Nanobody variants against a RelE/ParE family toxin

The starting nanobody covered a patch of strands and a neighbouring loop on a type II toxin-antitoxin system RelE/ParE family toxin from the Parcubacteria group. All structures and binding outcomes here were computed, and none was measured.

Target sequence: MNIIRTDDFESSFLKLPLEIQRLYSTQAKRFRENWRDPRLHIKKVRGLAHVFSFRITRRYRVLFYFQNAETAIFFDVDHRKDVYE

Starting nanobody: QVQLQESGGGLVQAGGSLRLSCAASGTIVSDNIMGWYRQAPGKEREFVATIFLLGSTEYADSVKGRFTISRDNAKNTVYLQMNSLKPEDTAVYYCAVVALGSHARQYWGQGTQVTVSS

Predicted starting complex, target first:
């Protein structure tokens, strides 16, 4: 899976704690090798057509969509303070 | 303020063609996920077509080969070219945007009626 990161993603990413940035690298590698890896905890985002998320940690997730079968676009990373899993 | 205004709907005979337009303001069509949906009376709203930021497209199986989604970035407008229209294509057609960014949100237009007579 090819990964493209938007400027909005880059801006949000640079605001993350450094330990979260490092953990992102592990999850991004998993996504690139197999986006269906269950350790990603991929979910469809309610109310946003075509948008999915994968987990960095229980509180941080990447928002993305599939541009096509071979390329995913990462457009945001956010902090999920209001939701338990 | 994100606003979507559809136009180009109307009455057309089966086998005919229409082009729908969706003029966007408060958002840039090339920076977001743009789509067309439709709703027939008494039915749930259904997916028709999507165009993604880098230009790839997806279509519902029922419209593949007959409908084409496109955009004109200079006019900030998305189109749905509908060819070989059938009576089952009769519906209100809605433009939608998934506005990407730090607070992603989905917006809908008011809809335009398409009626295909036999």
């Amino acid at each position: 899976m090819n990964i493209i990161r938007t400027d909005d993603f880059e801006s949000s990413f640079l605001k993350l704690p450094l330990e979260i940035q490092r953990l992102y690298s592990t999850q991004a590698k998993r996504f690139r090798e197999n986006w269906r890896d269950p350790r990603l905890h991929i979910k469809k985002v309610r109310g946003l057509a075509h948008v999915f998320s994968f987990r960095i940690t229980r509180r941080y997730r990447v928002l993305f969509y599939f541009q096509n079968a071979e390329t995913a676009i990462f457009f945001d990373v956010d902090h999920r303070k209001d939701v338990y899993e | 303020q994100v606003q979507l205004q559809e136009s180009g709907g109307g009455l057309v005979q089966a086998g005919g063609s229409l082009r729908l337009s969706c003029a966007a303001s408060g958002t840039i069509v090339s920076d977001n996920i743009m789509g067309w949906y439709r709703q027939a009376p008494g039915k749930e709203r259904e997916f028709v077509a999507t165009i993604f930021l880098l230009g790839s497209t997806e279509y519902a199986d029922s419209v593949k080969g007959r409908f084409t989604i496109s955009r004109d970035n200079a006019k900030n407008t998305v189109y749905l070219q509908m060819n070989s229209l059938k009576p089952e294509d009769t519906a209100v057609y809605y433009c939608a945007v998934v506005a990407l960014g730090s607070h992603a949100r989905q917006y809908w237009g008011q809809g335009t009626q398409v009626t295909v007579s036999s």

Numbering is sequential along each chain, with no antibody scheme. The target's strands presented Tyr65, Gln67 and Phe75, and its loop presented Leu48, Ala49 and His50. All mutations were in the binder, whose starting sequence was the first lead.

1. S56V, L100P and A104S were combined. Ser56 had hydrogen-bonded to target Gln67, Leu100 had rested against target Tyr65 and Phe75, and Ala104 against target Leu48. The modelled interface deteriorated sharply. No reliable pose emerged, leaving the responsible mutation unclear.

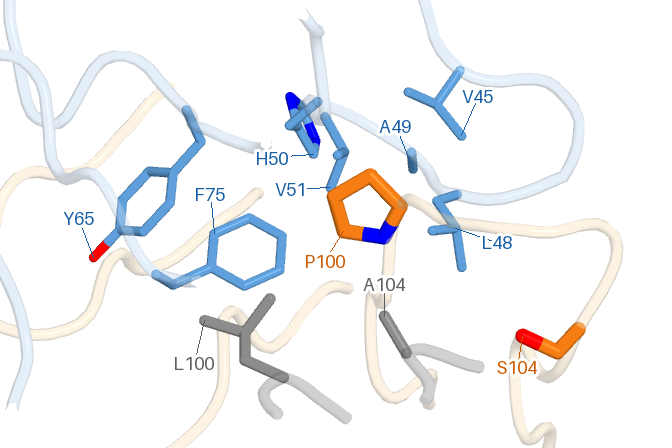
L100P and A104S overlaid on the earlier pose near target Leu48, Tyr65 and Phe75, with old side chains gray, new ones orange and target residues blue. Only one of the repeated predictions is pictured each time, with dashes for its possible hydrogen bonds; the description keeps to bonds found in a majority of the models.

2. Q106E replaced a CDR3 glutamine that hydrogen-bonded to the backbone of target Ala49. It was predicted to weaken binding greatly. The binder could not be placed with confidence, perhaps because glutamate cannot donate a hydrogen bond to a backbone carbonyl.

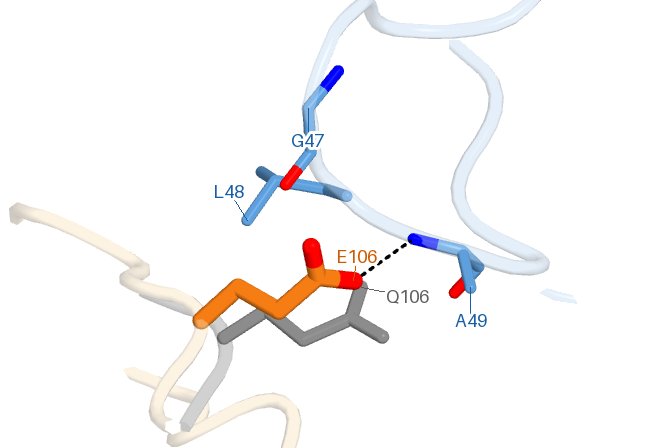
Q106E beside target Gly47, Leu48 and Ala49.

3. S56D changed the CDR2 serine that bonded to the backbone and side chain of target Gln67. The modelled interface improved greatly, and this variant became the current lead. Asp56 touched and hydrogen-bonded to both target Gln67 and Asn68, suggesting that a carboxylate suited these neighbouring amides.

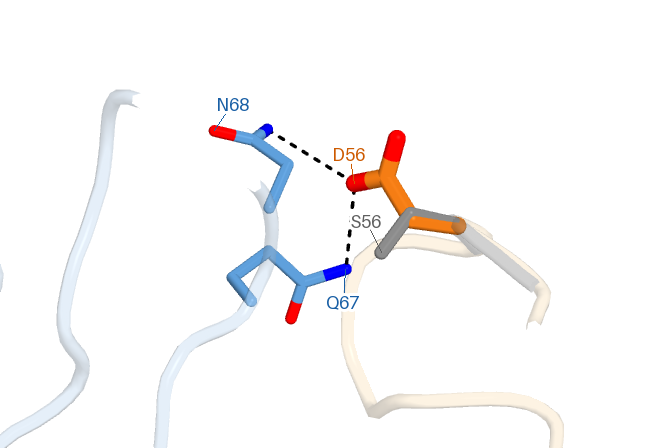
S56D beside target Gln67 and Asn68.

4. G101S added a side chain where CDR3 grazed target Asp8, Phe75 and Asp76. Predicted binding was essentially unchanged, and the lead stood. Serine made the same marginal contacts, apparently adding little.

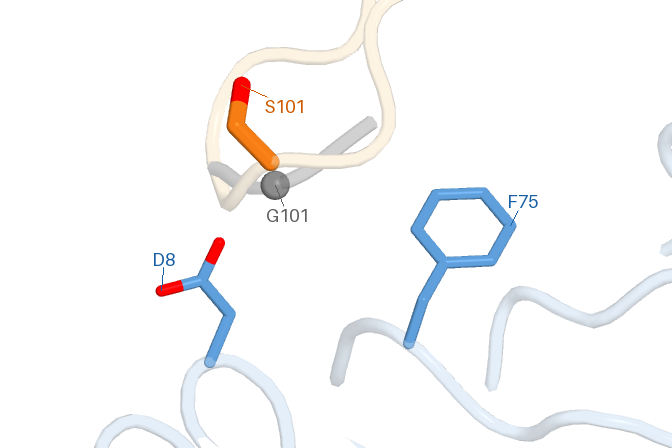
G101S near target Asp8 and Phe75.

5. L100F enlarged the CDR3 residue lying against target Tyr65 and Phe75. The modelled interface deteriorated. Phe100 kept both partners, but binder Leu53 lost target Tyr65 and, along with binder Phe52, engaged target Gln67. The larger ring may have displaced CDR2.

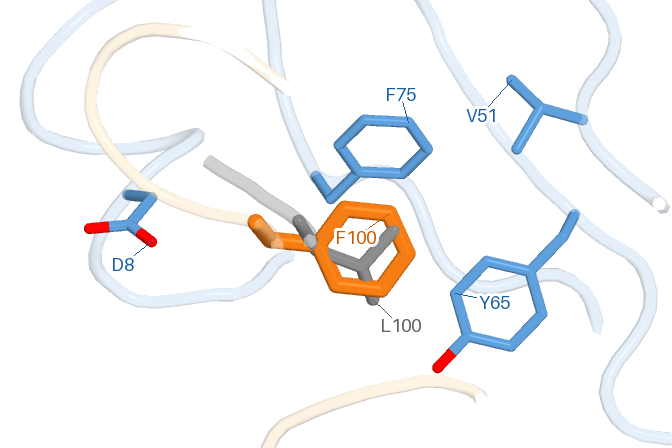
L100F beside target Tyr65 and Phe75.

6. E58K, S102R and Q106N came together. Glu58 had brushed target His50, Ser102 had brushed target Ser12 and Asp76, and Gln106 had bonded to target Ala49. Predicted binding weakened markedly. Asn106 bonded to the backbone of target Gly47 instead, Arg102 approached target Lys15, and Lys58 had no lasting contact. The shorter amide or charge repulsion could have contributed.

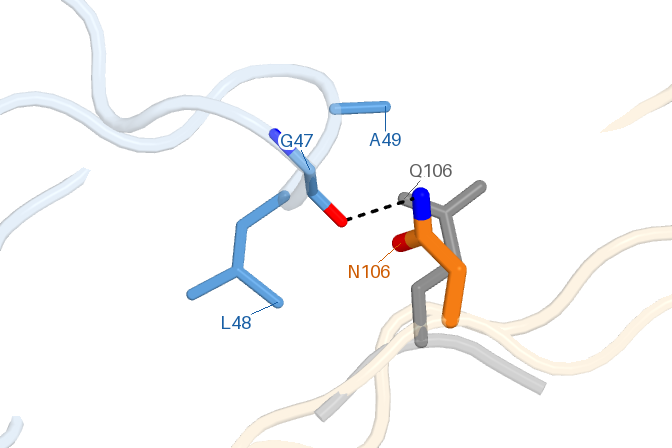
Q106N beside target Gly47, Leu48 and Ala49.

7. F52K, L54V and L100I altered residues that contacted, respectively, target His50 and Tyr65, target Gln67, and target Tyr65 and Phe75. A large deterioration of the modelled interface followed. Lys52 bonded to the backbone of target Phe66 but left His50, and Ile100 kept only target Phe75. Binder Thr50, Val54 and Asp56 each lost a hydrogen bond, suggesting a broadly unsettled CDR2.

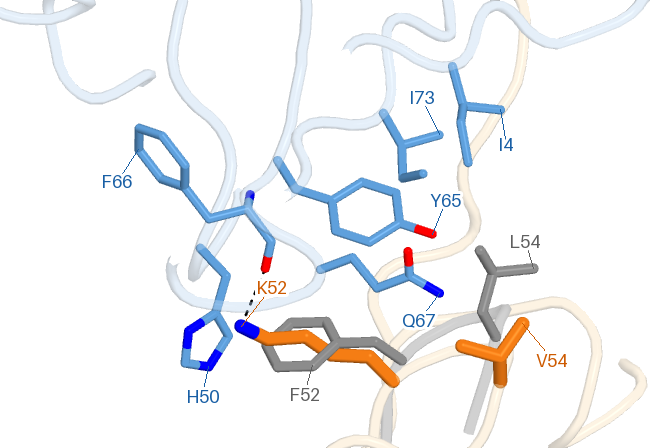
F52K and L54V near target His50, Tyr65, Phe66 and Gln67.

8. L53D, L54V and E58Y all fell in CDR2, where Leu53 met target Tyr65, Leu54 met target Gln67 and Glu58 grazed target His50. The set was predicted to weaken binding severely. No dependable pose was found, though charge at a hydrophobic contact was one plausible cost.

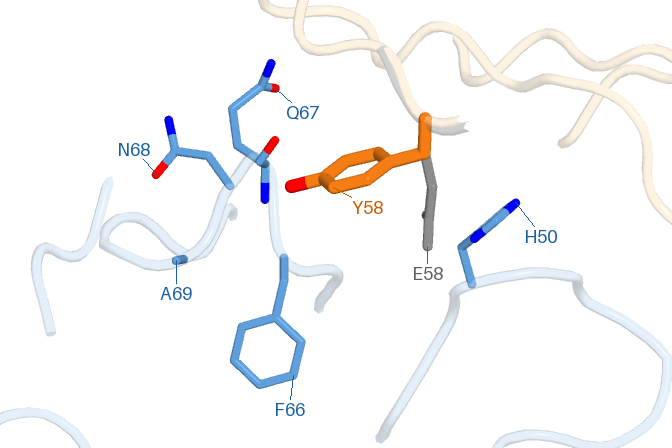
E58Y overlaid on the earlier pose near target His50, Gln67 and Asn68.

9. F52Y, L53H and G101H changed two residues against target Tyr65 and the glycine near target Asp8. The modelled interface deteriorated greatly. Without a trustworthy pose, contacts could not explain why.

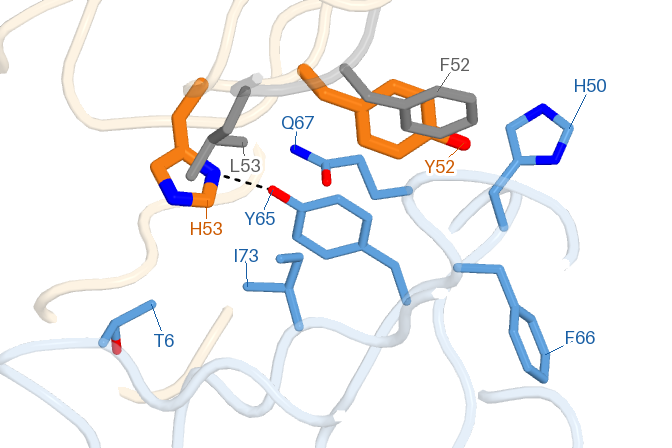
F52Y and L53H near target His50, Tyr65 and Gln67.

10. D56S, G101I and A104Y were applied together. Asp56 had held target Gln67 and Asn68, Gly101 had grazed the surface, and Ala104 lay against target Phe75 in this lead. Predicted binding fell steeply. Placement became uncertain, possibly through the lost carboxylate or crowding in CDR3.

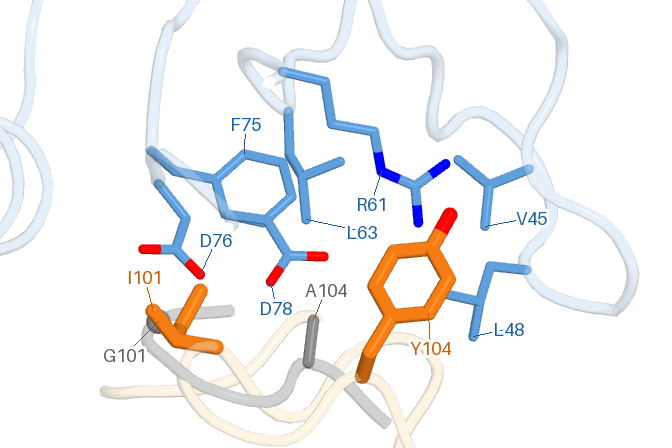
A104Y and G101I near target Leu48, Phe75 and Asp76.

11. I28T, D56S and G101S changed a CDR1 residue without steady contacts, the aspartate at target Gln67 and Asn68, and the peripheral glycine. The modelled interface deteriorated markedly. Ser56 bonded only to target Gln67. Since Thr28 made no steady contact and G101S alone had been neutral, losing target Asn68 was the likeliest cause.

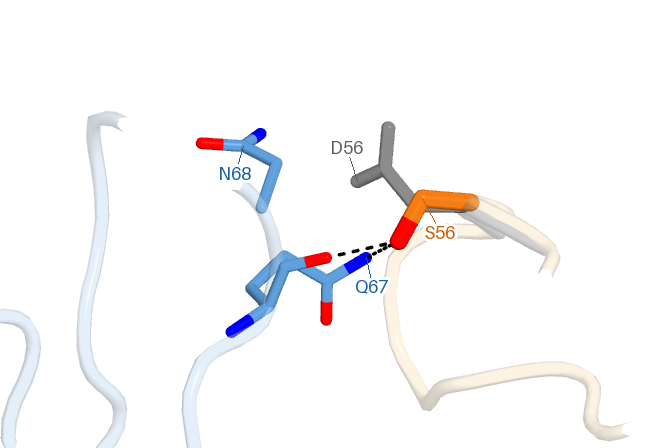
D56S beside target Gln67 and Asn68.

12. L53F, L54R and R105P replaced the leucines on target Tyr65 and Gln67 and a CDR3 arginine skimming target Leu48. Much weaker binding was predicted. The pose was unresolved, so added bulk in CDR2 and a constrained CDR3 backbone remained only possible explanations.

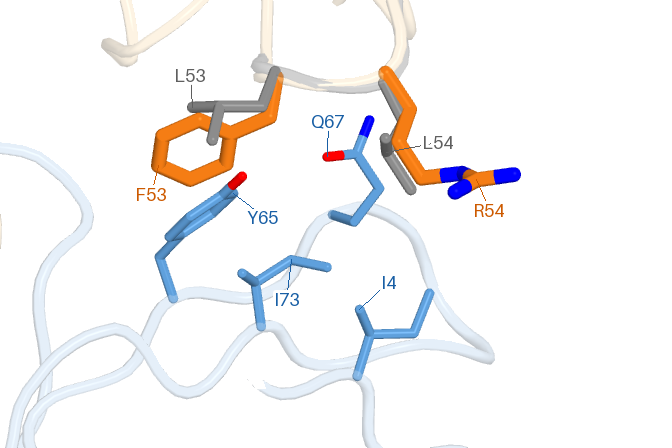
L54R and L53F overlaid on the earlier pose near target Tyr65 and Gln67.

13. L53T, L54V and V98T changed the same leucines and the CDR3 valine against target Leu48 and Ala49. The modelled interface deteriorated sharply. Yet Thr53 gained hydrogen bonds to target Tyr65 and Gln67, and Thr98 to the backbone of target Ala49, while Val54 preserved the existing contacts. The new bonds may not have repaid the cost of burying polar groups.

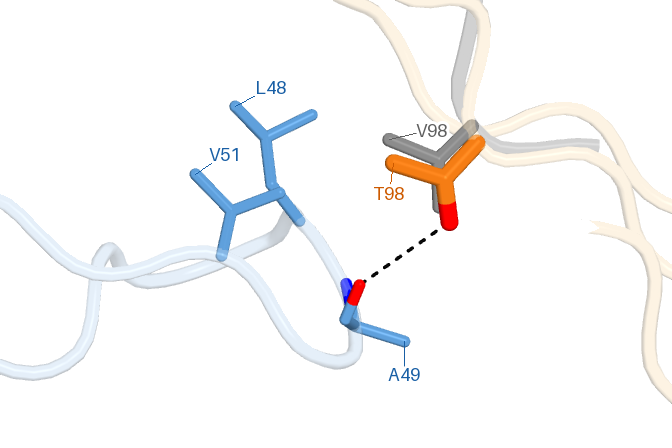
V98T beside target Leu48, Ala49 and Val51.

14. L53P, G101S and S102R replaced the leucine on target Tyr65 and two CDR3 residues that brushed target Asp76 and nearby residues. The combination was predicted to strengthen binding and became the current lead. Pro53 retained target Tyr65, Arg102 bonded to target Ser12 despite the like charge of target Lys15, and binder Ala104 regained target Leu48. Proline may have steadied CDR2, although this variant did not isolate it.

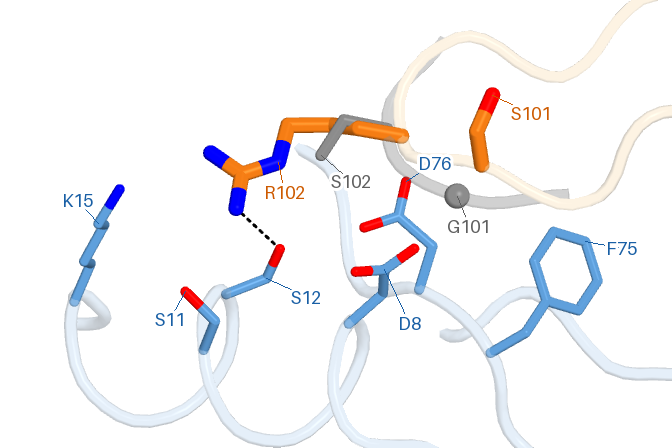
S102R and G101S near target Asp8, Ser12, Lys15 and Asp76.

15. P53L restored leucine in place of the proline touching target Tyr65. The modelled interface deteriorated greatly. Leucine touched the same residue, so contacts did not explain the difference. Proline mattered in this background, plausibly by fixing the loop's shape.

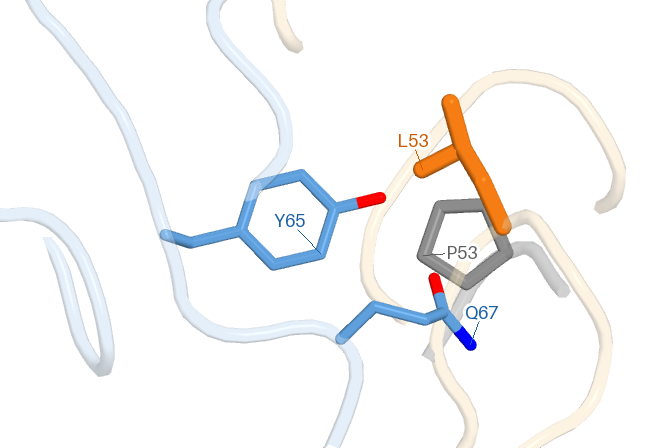
P53L beside target Tyr65 and Gln67.

16. I33Y, L100N and R102S came next. Ile33 in CDR1 had rested on target His50 and Tyr65, Leu100 on target Tyr65 and Phe75, and Arg102 had bonded to target Ser12. Predicted binding weakened severely. No convincing pose remained, perhaps because extra bulk or polarity disrupted packing around target Tyr65.

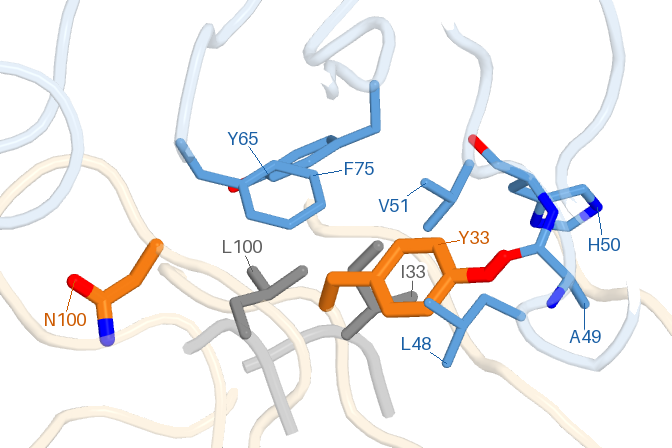
I33Y and L100N near target His50, Tyr65 and Phe75.

17. E58K, A99I and L100V changed the glutamate grazing target His50, a CDR3 alanine without steady contacts, and the leucine on target Tyr65 and Phe75. The modelled interface improved, making this the current lead. Val100 kept both aromatic partners, Lys58 and Ile99 added no firm contacts, and binder Ala104 left target Leu48. These contacts did not explain the gain or single out a mutation.

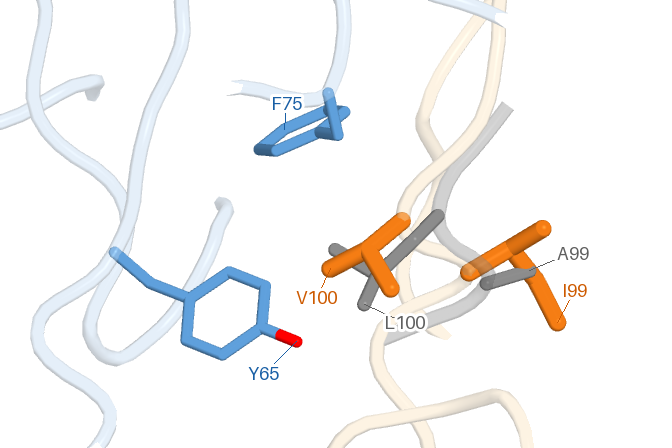
L100V and A99I near target Tyr65 and Phe75.

18. I33V, V98I and R102M altered the isoleucine on target His50 and Tyr65, the valine on target Leu48 and Ala49, and the arginine near target Lys15. They were predicted to weaken binding greatly. The binder adopted a different pose, with Val33 on target Phe75, Ile98 on target Leu48 alone and Met102 lacking steady contact. The fit probably depended on side-chain shape as well as hydrophobicity.

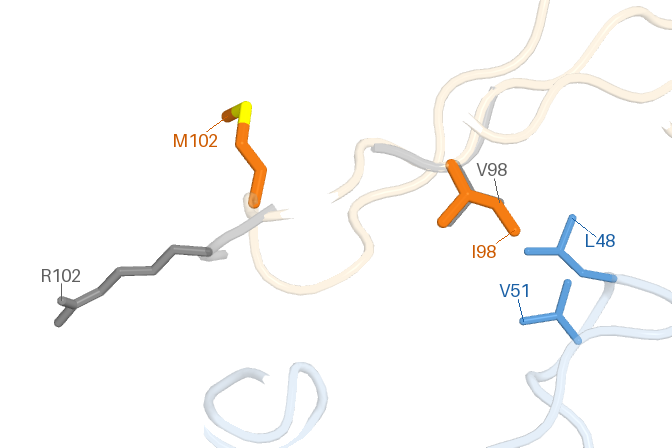
R102M and V98I with target Leu48 and Val51, the old binder overlaid on the new pose.

Variant 17 was the best overall, carrying L53P, S56D, E58K, A99I, L100V, G101S and S102R. Its interface was confidently modelled, and its predicted binding was far stronger than that of the start.

Final nanobody: QVQLQESGGGLVQAGGSLRLSCAASGTIVSDNIMGWYRQAPGKEREFVATIFPLGDTKYADSVKGRFTISRDNAKNTVYLQMNSLKPEDTAVYYCAVVIVSRHARQYWGQGTQVTVSS

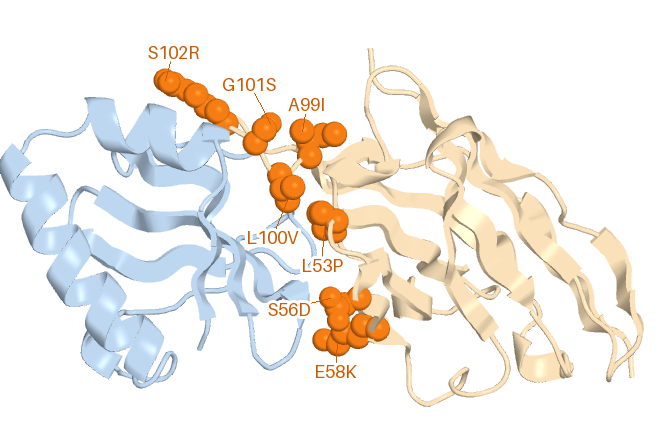
The final complex, with the target pale blue, the binder pale orange and side chains that differ from the start as orange spheres.

The predictions favored a closely fitted hydrophobic centre: binder Ile33 and Phe52 on target His50 and Tyr65, Val98 on target Leu48 and Ala49, and valine or leucine at binder position 100 on target Tyr65 and Phe75. Single mutations most clearly supported proline at binder position 53, aspartate at 56 for target Gln67 and Asn68, and glutamine at 106 for the backbone of target Ala49. Binder Phe47 and Thr50 also held target His50, while the Leu54 backbone bonded to target Gln67.

The predictions disfavored glutamate at binder position 106, phenylalanine at 100 and a return to leucine at 53. Polar replacements at binder positions 33, 52, 53, 98 and 100 also appeared best avoided, even where they added hydrogen bonds, although that evidence came only from combined mutations.